A lysine ringed by glutamates and aspartates marked the binding site on DinB, a damage-inducible protein from Flavobacteriaceae. An antibody Fv was modelled against this largely helical surface and varied in rounds, each starting from the running best. Every structure and every effect on binding came from a computer model's assessment of the interface, and none was measured.

Target sequence: MVEYRRATVELKNITSNLNEDEFSKIRDLKTIDPDCKSILTVVNHCIQCGYTYANYIDALTKDSTWLEYDKTNTNPLLAIEELDKMLDYTESILEKISHFTDKELQQFQIKVRWQVTYDVEQLLEHAIVHVLRHRLQIENFLKD

Starting Fv, numbered sequentially along each chain: VH: QITLKESGPTLVKPTQTLTLTCTFSGRSLSTYYRRLSWIRQPPGKALEWLASIYSEDEKYYNPSLKSRLTVTKDTSKNQVVLTMTNMDPVDTATYYCARVWMGHFLYWGQGTLVTVSS VL: DIQMTQSPSSLSTSVGDRVTITCRASQDIYDRLAWYQQKPGKAPKLLIYDATNLESGVASRFSGSGSGTDFTFTISSLQPEDVATYFCQQHILYTYTFGQGTKLEIK

The predicted pose of the binder on its target:
């Protein structure tokens, strides 16, 4: 969680002074991926994926629930706060599994919809790298 | 399970500086990312949010009180410290620390009553 | 600064009755509203978050509705243990404001 929150703070910092128009501006006209067209859609994509990664980990527990994020958030001023909510959700799930030993955690196998199998640590590392990649994407948008 | 406990003086004189400490139980690795707030309640009155700390670089203050408030975090001691300057009898209240979770206060300490009088 | 106006300030009713408490925000807070129960000498307890979501372990007789500026908290059938003061709380852009509270009593 320390590195995940640090990566997210860095993302928040590069977007901290943007107004609504700067968030919503279409910056990549060549992409067909709706998640990569603007800073707002990239931020919402990070949030949605973060809930998905947390939900895959929660599925290891008996009382798991699948919390779905609506990435069609129309309020760009609140999108940054939704990153904090996603991290709070992830933290609560990691607390649910905190009674497992490191050996037990490494034995869990999480098969995701894109046909990769992770343990808990590998999936969290993937989540961190995902935020860092999209921070770079946003930094490139801001240079243009 | 996380527990939160407020500590500090119960009696403060007008103009003095109040220092309150929130101590939380849990794994030390969790203290860096724990989002905590200070909230007060005057006897028989509404709750008032004072300050939140997410990290040493991410702090939020009630605008009406910002000039009087400082919040810091000591992750090595599992502590968050609130400092409030220039205390006045109207600042008499129960002071709570609480964990911020998804935009609301899920876990609360027991609270500590601070009386400001000569 | 966002002001939260809660109504009524106090309410006295009978076991089994439907209880309704309202909260009005001075500006649009979307769904960023929570409801708390506070008993004398105790810290507040979260009941409802994001206007409509029931917190885990909270009885199903409690509910919340509304968005924007007008919000409603409902107890479908009042129980003796529900005697408390109830507060709303907004959380928009890292600030927090509470309603003044509604003291609920049983006749």
């Amino acid at each position: 969680m320390v590195e995940y929150r640090r990566a997210t703070v860095e993302l928040k910092n590069i977007t901290s002074n943007l107004n609504e128009d700067e968030f919503s501006k279409i910056r990549d006209l060549k992409t067909i991926d709706p998640d990569c067209k603007s800073i707002l859609t990239v931020v919402n994509h990070c949030i949605q994926c973060g809930y998905t990664y947390a939900n895959y980990i929660d599925a290891l527990t008996k009382d798991s629930t699948w919390l779905e994020y609506d990435k069609t958030n129309t309020n760009p001023l609140l999108a940054i706060e939704e990153l904090d909510k996603m991290l709070d959700y992830t933290e609560s799930i990691l607390e649910k599994i905190s009674h497992f030993t490191d050996k037990e955690l490494q034995q869990f196998q999480i098969k995701v919809r894109w046909q990769v199998t992770y343990d808990v640590e590998q999936l969290l590392e993937h989540a961190i790298v995902h935020v860092l990649r999209h921070r770079l994407q946003i930094e490139n948008f801001l240079k243009d | 399970q996380i527990t939160l406990k407020e500590s500090g003086p119960t009696l403060v004189k007008p103009t003095q500086t109040l220092t309150l400490t929130c101590t939380f139980s849990g794994r030390s690795l969790s203290t860096y990312y724990r989002r905590l707030s200070w909230i007060r309640q005057p006897p028989g009155k509404a709750l008032e949010w004072l300050a939140s700390i997410y990290s040493e670089d991410e702090k939020y203050y009630n605008p009406s009180l910002k000039s009087r408030l400082t919040v810091t975090k000591d992750t090595s001691k599992n502590q968050v410290v609130l400092t409030m300057t220039n205390m006045d009898p109207v600042d008499t209240a129960t002071y709570y620390c609480a964990r911020v979770w998804m935009g609301h206060f899920l876990y609360w300490g027991q609270g500590t009553l601070v009386t400001v009088s000569s | 600064d966002i002001q939260m106006t809660q109504s009524p300030s106090s309410l006295s009713t009978s076991v089994g009755d439907r209880v309704t408490i309202t909260c009005r925000a001075s500006q649009d807070i979307y769904d960023r509203l929570a409801w708390y129960q506070q008993k004398p000498g105790k810290a507040p307890k979260l009941l409802i978050y994001d206007a409509t979501n029931l917190e885990s372990g909270v009885a199903s007789r409690f509910s919340g509705s509304g968005s924007g500026t007008d919000f409603t908290f409902t107890i479908s059938s009042l129980q003796p243990e529900d005697v408390a003061t109830y507060f709303c709380q907004q959380h928009i852009l890292y600030t927090y404001t509470f309603g003044q509270g509604t003291k609920l009593e049983i006749k």

## Round 1: light-chain Arg32Phe

The CDR-L1 swap Arg32Phe was predicted to impair binding. The arginine had formed salt bridges with target Glu81 and Glu82, despite lying near the like charge of target Lys85. Phenylalanine could supply neither bridge, which probably explained why the variant could not be placed reliably.

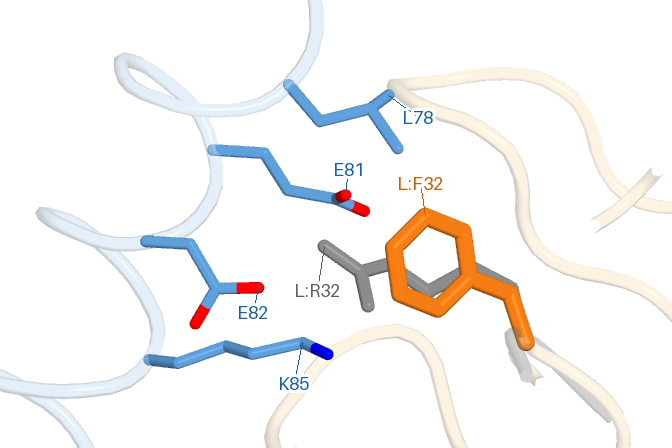
Light-chain Arg32Phe, laid onto the earlier design's pose, with the old side chain gray, the new one orange and target Leu78, Glu81, Glu82 and Lys85 blue. The close-ups each come from a single predicted structure, whose polar contacts are dashed; the description keeps to bonds found in a majority of the models.

## Round 2: heavy-chain Met102Phe

With Met102Phe in CDR-H3, predicted affinity decreased. Methionine had rested against target Lys85 and made a backbone hydrogen bond to target Asp88. The variant's pose was uncertain, but a rigid ring may have fitted poorly where a flexible chain had lain.

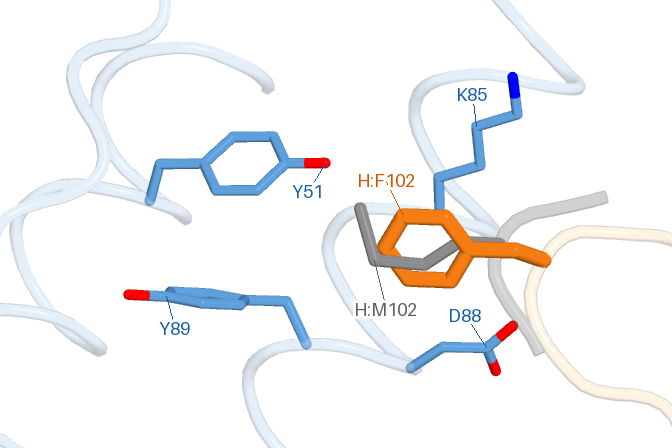
Heavy-chain Met102Phe with target Tyr51, Lys85, Asp88 and Tyr89.

## Round 3: heavy-chain Gly103Pro

Gly103Pro, one position further along CDR-H3, underperformed in silico. Glycine had only grazed target Lys85, so lost contacts hardly explained the result. No clear binding mode emerged, perhaps because proline restricted the loop's backbone.

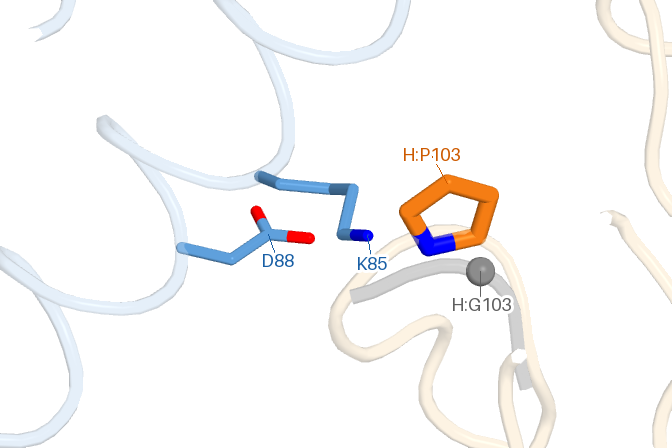
Heavy-chain Gly103Pro near target Lys85 and Asp88.

## Round 4: heavy-chain Tyr32Ser

The CDR-H1 swap Tyr32Ser outperformed the start in silico and became the running best. Neither residue touched the target consistently, so any benefit of the smaller side chain was presumably indirect.

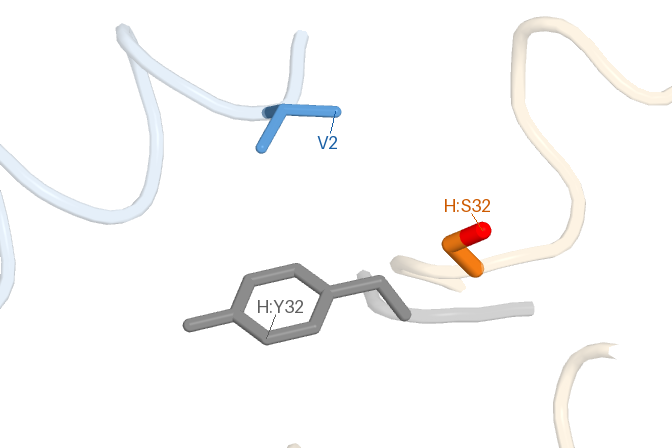
Heavy-chain Tyr32Ser with target Val2.

## Round 5: light-chain Arg32Gln

Predicted affinity decreased sharply with Arg32Gln. In the running best, this arginine lay against target Leu78 as well as bridging to Glu81 and Glu82. Glutamine, polar but neutral, gave no dependable pose. Together with the phenylalanine result, this suggested that the acidic pair called for a positive charge.

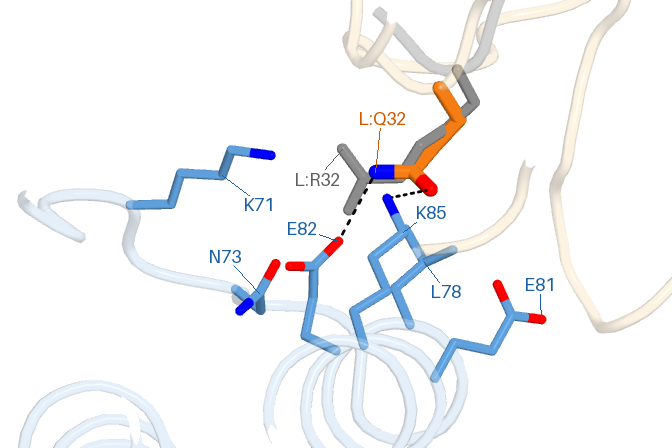
Light-chain Arg32Gln among target residues including Leu78, Glu81, Glu82 and Lys85.

## Round 6: heavy-chain Tyr54Arg

Tyr54Arg in CDR-H2 left the Fv less likely to bind, by the model. Tyrosine had made only glancing contact with target Arg5 and Asp84, and the variant's placement was unresolved. Repulsion from target Arg5 was one possible cause.

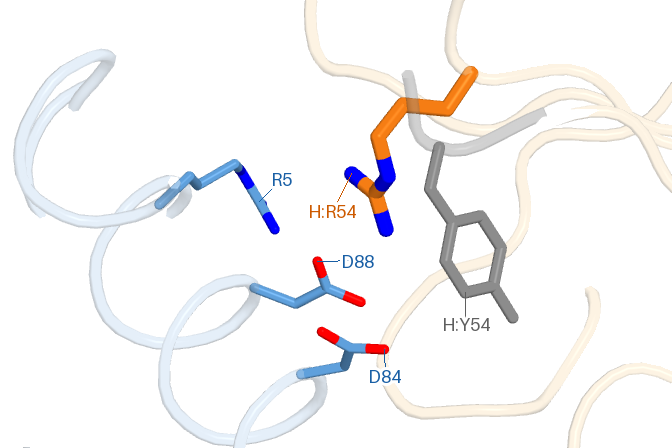
Heavy-chain Tyr54Arg beside target Arg5, Asp84 and Asp88.

## Round 7: heavy-chain Tyr33Phe/Arg35His

The CDR-H1 pair Tyr33Phe/Arg35His was predicted to impair binding severely. The tyrosine had leaned on target Met1, Val2 and Arg5, while the arginine had formed a salt bridge with target Asp88. No convincing complex remained. A mostly neutral histidine would weaken that bridge, although this round could not separate the two swaps.

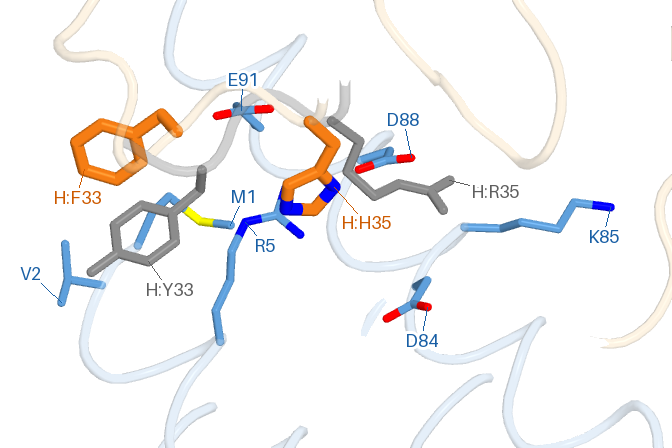
Heavy-chain Tyr33Phe/Arg35His with target residues including Met1, Val2, Arg5 and Asp88.

## Round 8: heavy-chain Gly103Gln

Gly103Gln left predicted affinity about the same and was not kept. Glutamine reached target Glu81 and Lys85, while heavy-chain Arg34 lost a backbone hydrogen bond to target Glu91. There was evidently room for a side chain, which pointed to backbone geometry as the earlier difficulty with proline.

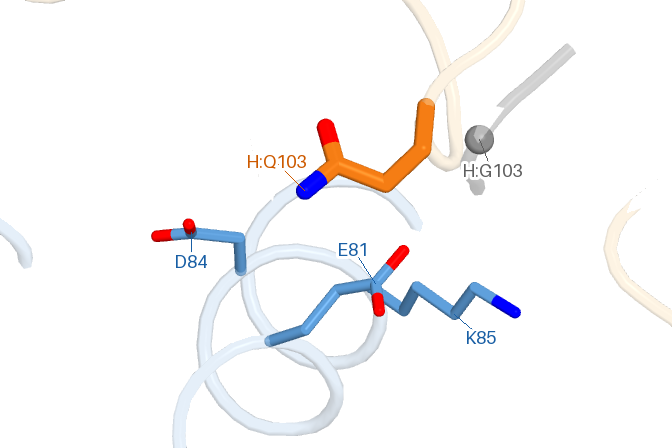
Heavy-chain Gly103Gln with target Glu81, Asp84 and Lys85.

## Round 9: heavy-chain Tyr33Ala

Tyr33Ala roughly matched the running best in silico without replacing it. Alanine still touched target Met1 and Val2, and met Arg5 through a backbone hydrogen bond. Elsewhere, heavy-chain Leu29 gained contact with target Leu94, and light-chain Tyr30 lost its packing against target Asn75. The ring at heavy-chain position 33 appeared dispensable.

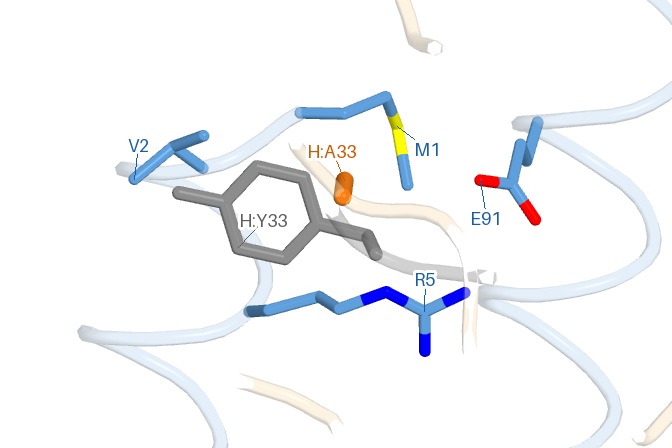
Heavy-chain Tyr33Ala with target Met1, Val2, Arg5 and Glu91.

## Round 10: heavy-chain Tyr33Ala/light-chain Tyr94Asp

Heavy-chain Tyr33Ala/light-chain Tyr94Asp underperformed by a wide margin in silico. The light-chain tyrosine, in CDR-L3, had lain against target Glu81 and Asp84 and hydrogen-bonded to the latter. Because the alanine alone had been neutral, the aspartate was the likely cause. The variant had no trustworthy pose, but trading a ring for a carboxylate beside two acids would cost packing and invite repulsion.

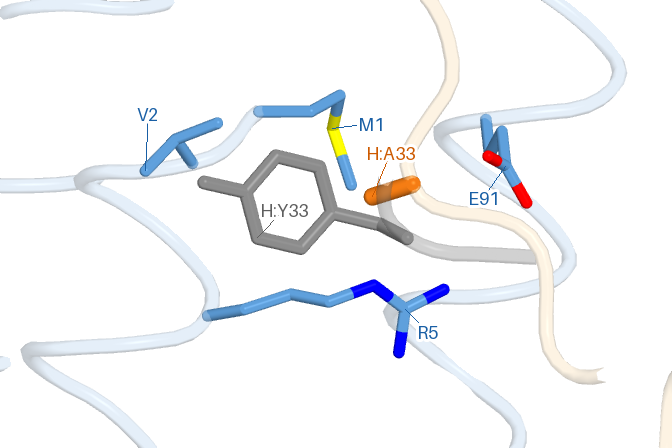
Heavy-chain Tyr33Ala, one of the two swaps, with target Met1, Val2, Arg5 and Glu91.

## Round 11: light-chain Tyr30Phe

Predicted binding was essentially unchanged by Tyr30Phe in CDR-L1, and tyrosine stayed. Phenylalanine still covered target Asn75 and Leu78 but gave up the hydrogen bond to Asn75, while light-chain Leu93 lost touch with target Leu77. The hydroxyl seemed to add little.

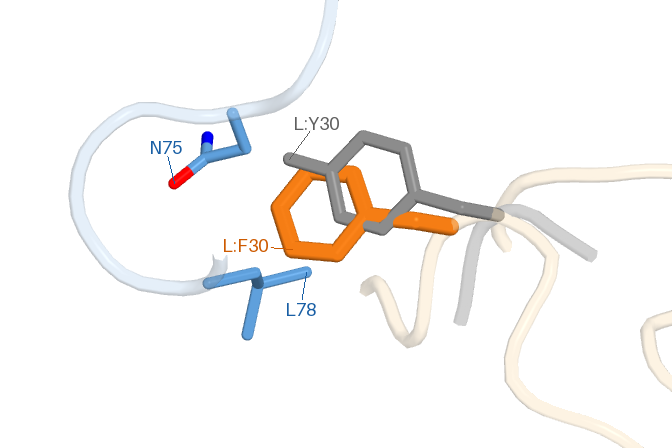
Light-chain Tyr30Phe beside target Asn75 and Leu78.

## Round 12: heavy-chain Tyr33Gly

With Tyr33Gly the Fv was about as likely to bind, by the model, and the running best stood. Packing against target Met1, Val2 and Arg5 gave way to a backbone hydrogen bond with Arg5. As with alanine, the main chain appeared sufficient here.

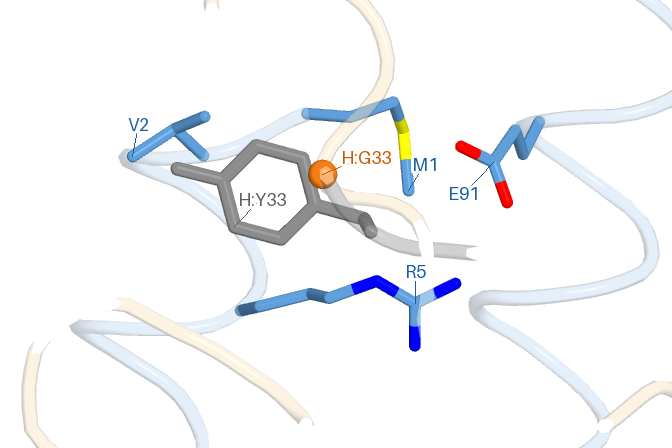
Heavy-chain Tyr33Gly with target Met1, Val2, Arg5 and Glu91.

## Round 13: heavy-chain Arg35Gln

Arg35Gln decreased predicted affinity. Glutamine removed a like charge near target Arg5, but also the salt bridge to target Asp88, and the pose became uncertain. The bridge apparently outweighed the repulsion, a reading consistent with the histidine variant of round 7.

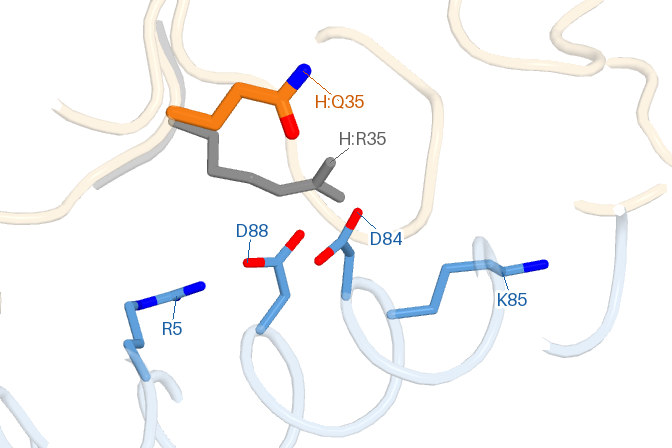
Heavy-chain Arg35Gln with target Arg5, Asp84, Lys85 and Asp88.

## Round 14: light-chain Tyr94Ile

Tyr94Ile made the Fv far less likely to bind, by the model. Isoleucine lacked the ring and hydroxyl that had engaged target Glu81 and Asp84, and no reliable arrangement was found. Since an uncharged replacement also fared badly, loss of the tyrosine itself probably mattered in round 10 too.

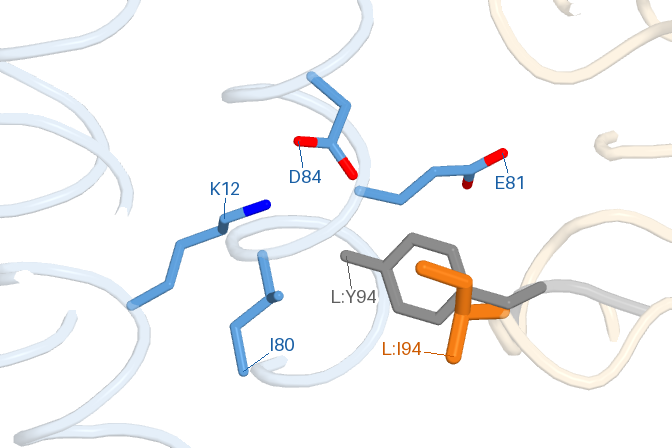
Light-chain Tyr94Ile with target Lys12, Ile80, Glu81 and Asp84.

## Round 15: light-chain Leu93Pro

Leu93Pro in CDR-L3 was predicted to improve binding and joined the running best. Proline kept leucine's contact with target Leu77 and added Glu81, while light-chain Ile92 also settled against Leu77. Light-chain Tyr30 lost its packing with target Asn75, and light-chain Tyr94 its hydrogen bond to target Asp84. Proline may have held the loop in a shape whose fit outweighed those losses.

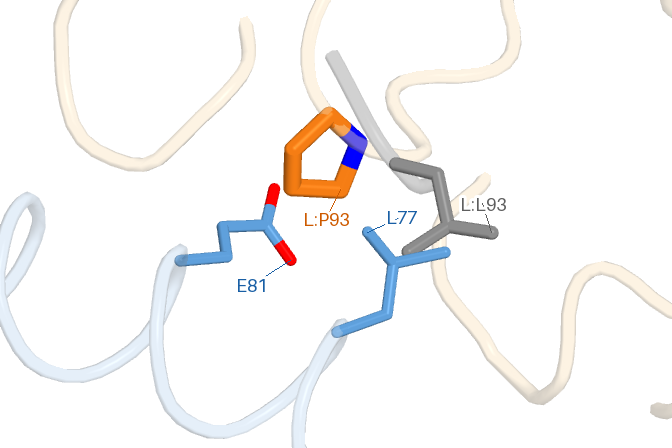
Light-chain Leu93Pro beside target Leu77 and Glu81.

## Round 16: heavy-chain Arg34Tyr/Trp101Phe

Predicted affinity increased greatly with Arg34Tyr/Trp101Phe, in CDR-H1 and CDR-H3, and both swaps were carried forward. Tyrosine replaced arginine's salt bridge to target Glu95 with a hydrogen bond and lay against target Glu91. Phenylalanine retained tryptophan's contacts with target Asp88 and Ser92, though not Tyr89.

Nearby, heavy-chain Arg27 gained a salt bridge to target Glu91, and both it and heavy-chain framework Ile2 came against target Glu95. Heavy-chain Arg35 no longer sat close to target Arg5. The acidic patch thus seemed to gain closer packing while still finding a positive partner.

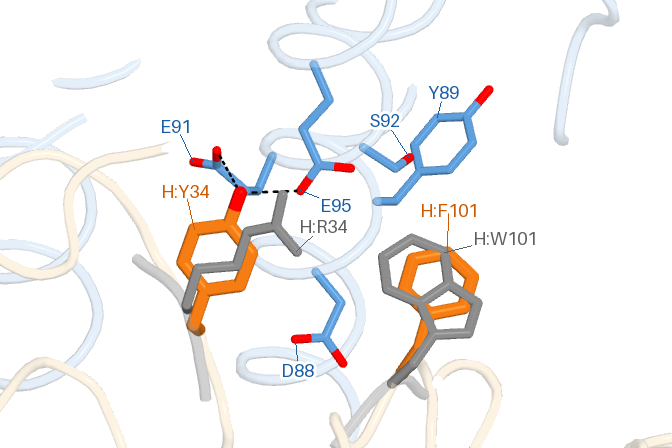
Heavy-chain Arg34Tyr/Trp101Phe with target Asp88, Tyr89, Glu91, Ser92 and Glu95.

## Round 17: heavy-chain Phe101Trp

The reversal Phe101Trp performed about equally in silico, so phenylalanine remained. Tryptophan likewise rested on target Asp88 and Ser92, adding a hydrogen bond to the Asp88 backbone. With either ring serving, the previous round's gain most likely came from heavy-chain Arg34Tyr.

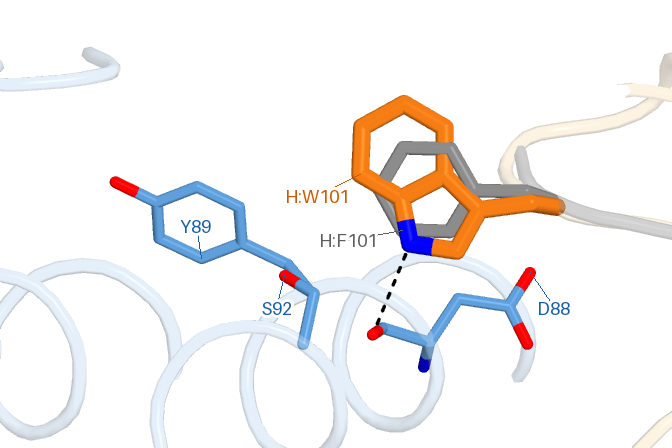
Heavy-chain Phe101Trp with target Asp88, Tyr89 and Ser92.

## The final design and the target's preferences

The best design overall carried heavy-chain Tyr32Ser/Arg34Tyr/Trp101Phe and light-chain Leu93Pro. It far outperformed the start in silico, and its interface was predicted with confidence.

Final Fv: VH: QITLKESGPTLVKPTQTLTLTCTFSGRSLSTSYYRLSWIRQPPGKALEWLASIYSEDEKYYNPSLKSRLTVTKDTSKNQVVLTMTNMDPVDTATYYCARVFMGHFLYWGQGTLVTVSS VL: DIQMTQSPSSLSTSVGDRVTITCRASQDIYDRLAWYQQKPGKAPKLLIYDATNLESGVASRFSGSGSGTDFTFTISSLQPEDVATYFCQQHIPYTYTFGQGTKLEIK

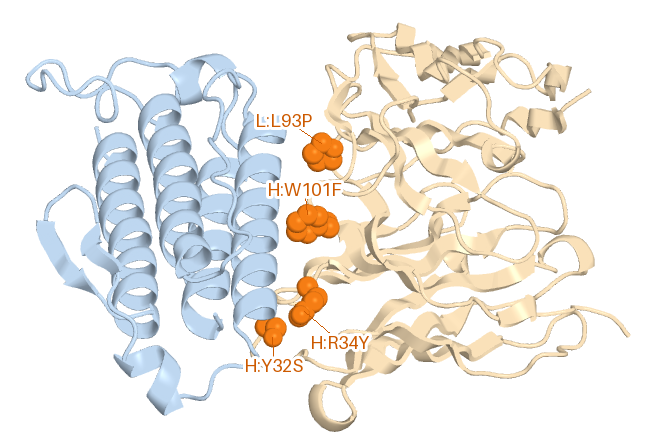
The whole final complex, with the target pale blue, the binder pale orange and the side chains that differ from the start as orange spheres.

The predictions favored a binder that met the target's acids with well-placed arginines: light-chain Arg32 for target Glu81 and Glu82, and heavy-chain Arg35 for target Asp84 and Asp88. Beside target Glu91 and Glu95, however, they preferred tyrosine at heavy-chain position 34, with heavy-chain Arg27 and Arg99 supplying the charge. The target's Lys85, Arg5 and Lys12 paired with light-chain Asp50, heavy-chain Glu56 and heavy-chain Glu58 respectively, although these partners were never varied.

For shape, the predictions favored proline at light-chain 93, tyrosine at light-chain 94, flexible methionine at heavy-chain 102 and small serine at heavy-chain 32. Either aromatic residue tried served at heavy-chain 101 and light-chain 30, and heavy-chain 33 needed no side chain in the background tested. The changes to avoid, by the model, were neutral replacements for light-chain Arg32 or heavy-chain Arg35, aspartate or isoleucine at light-chain 94, and, in the heavy chain, arginine at 54, phenylalanine at 102 and proline at 103.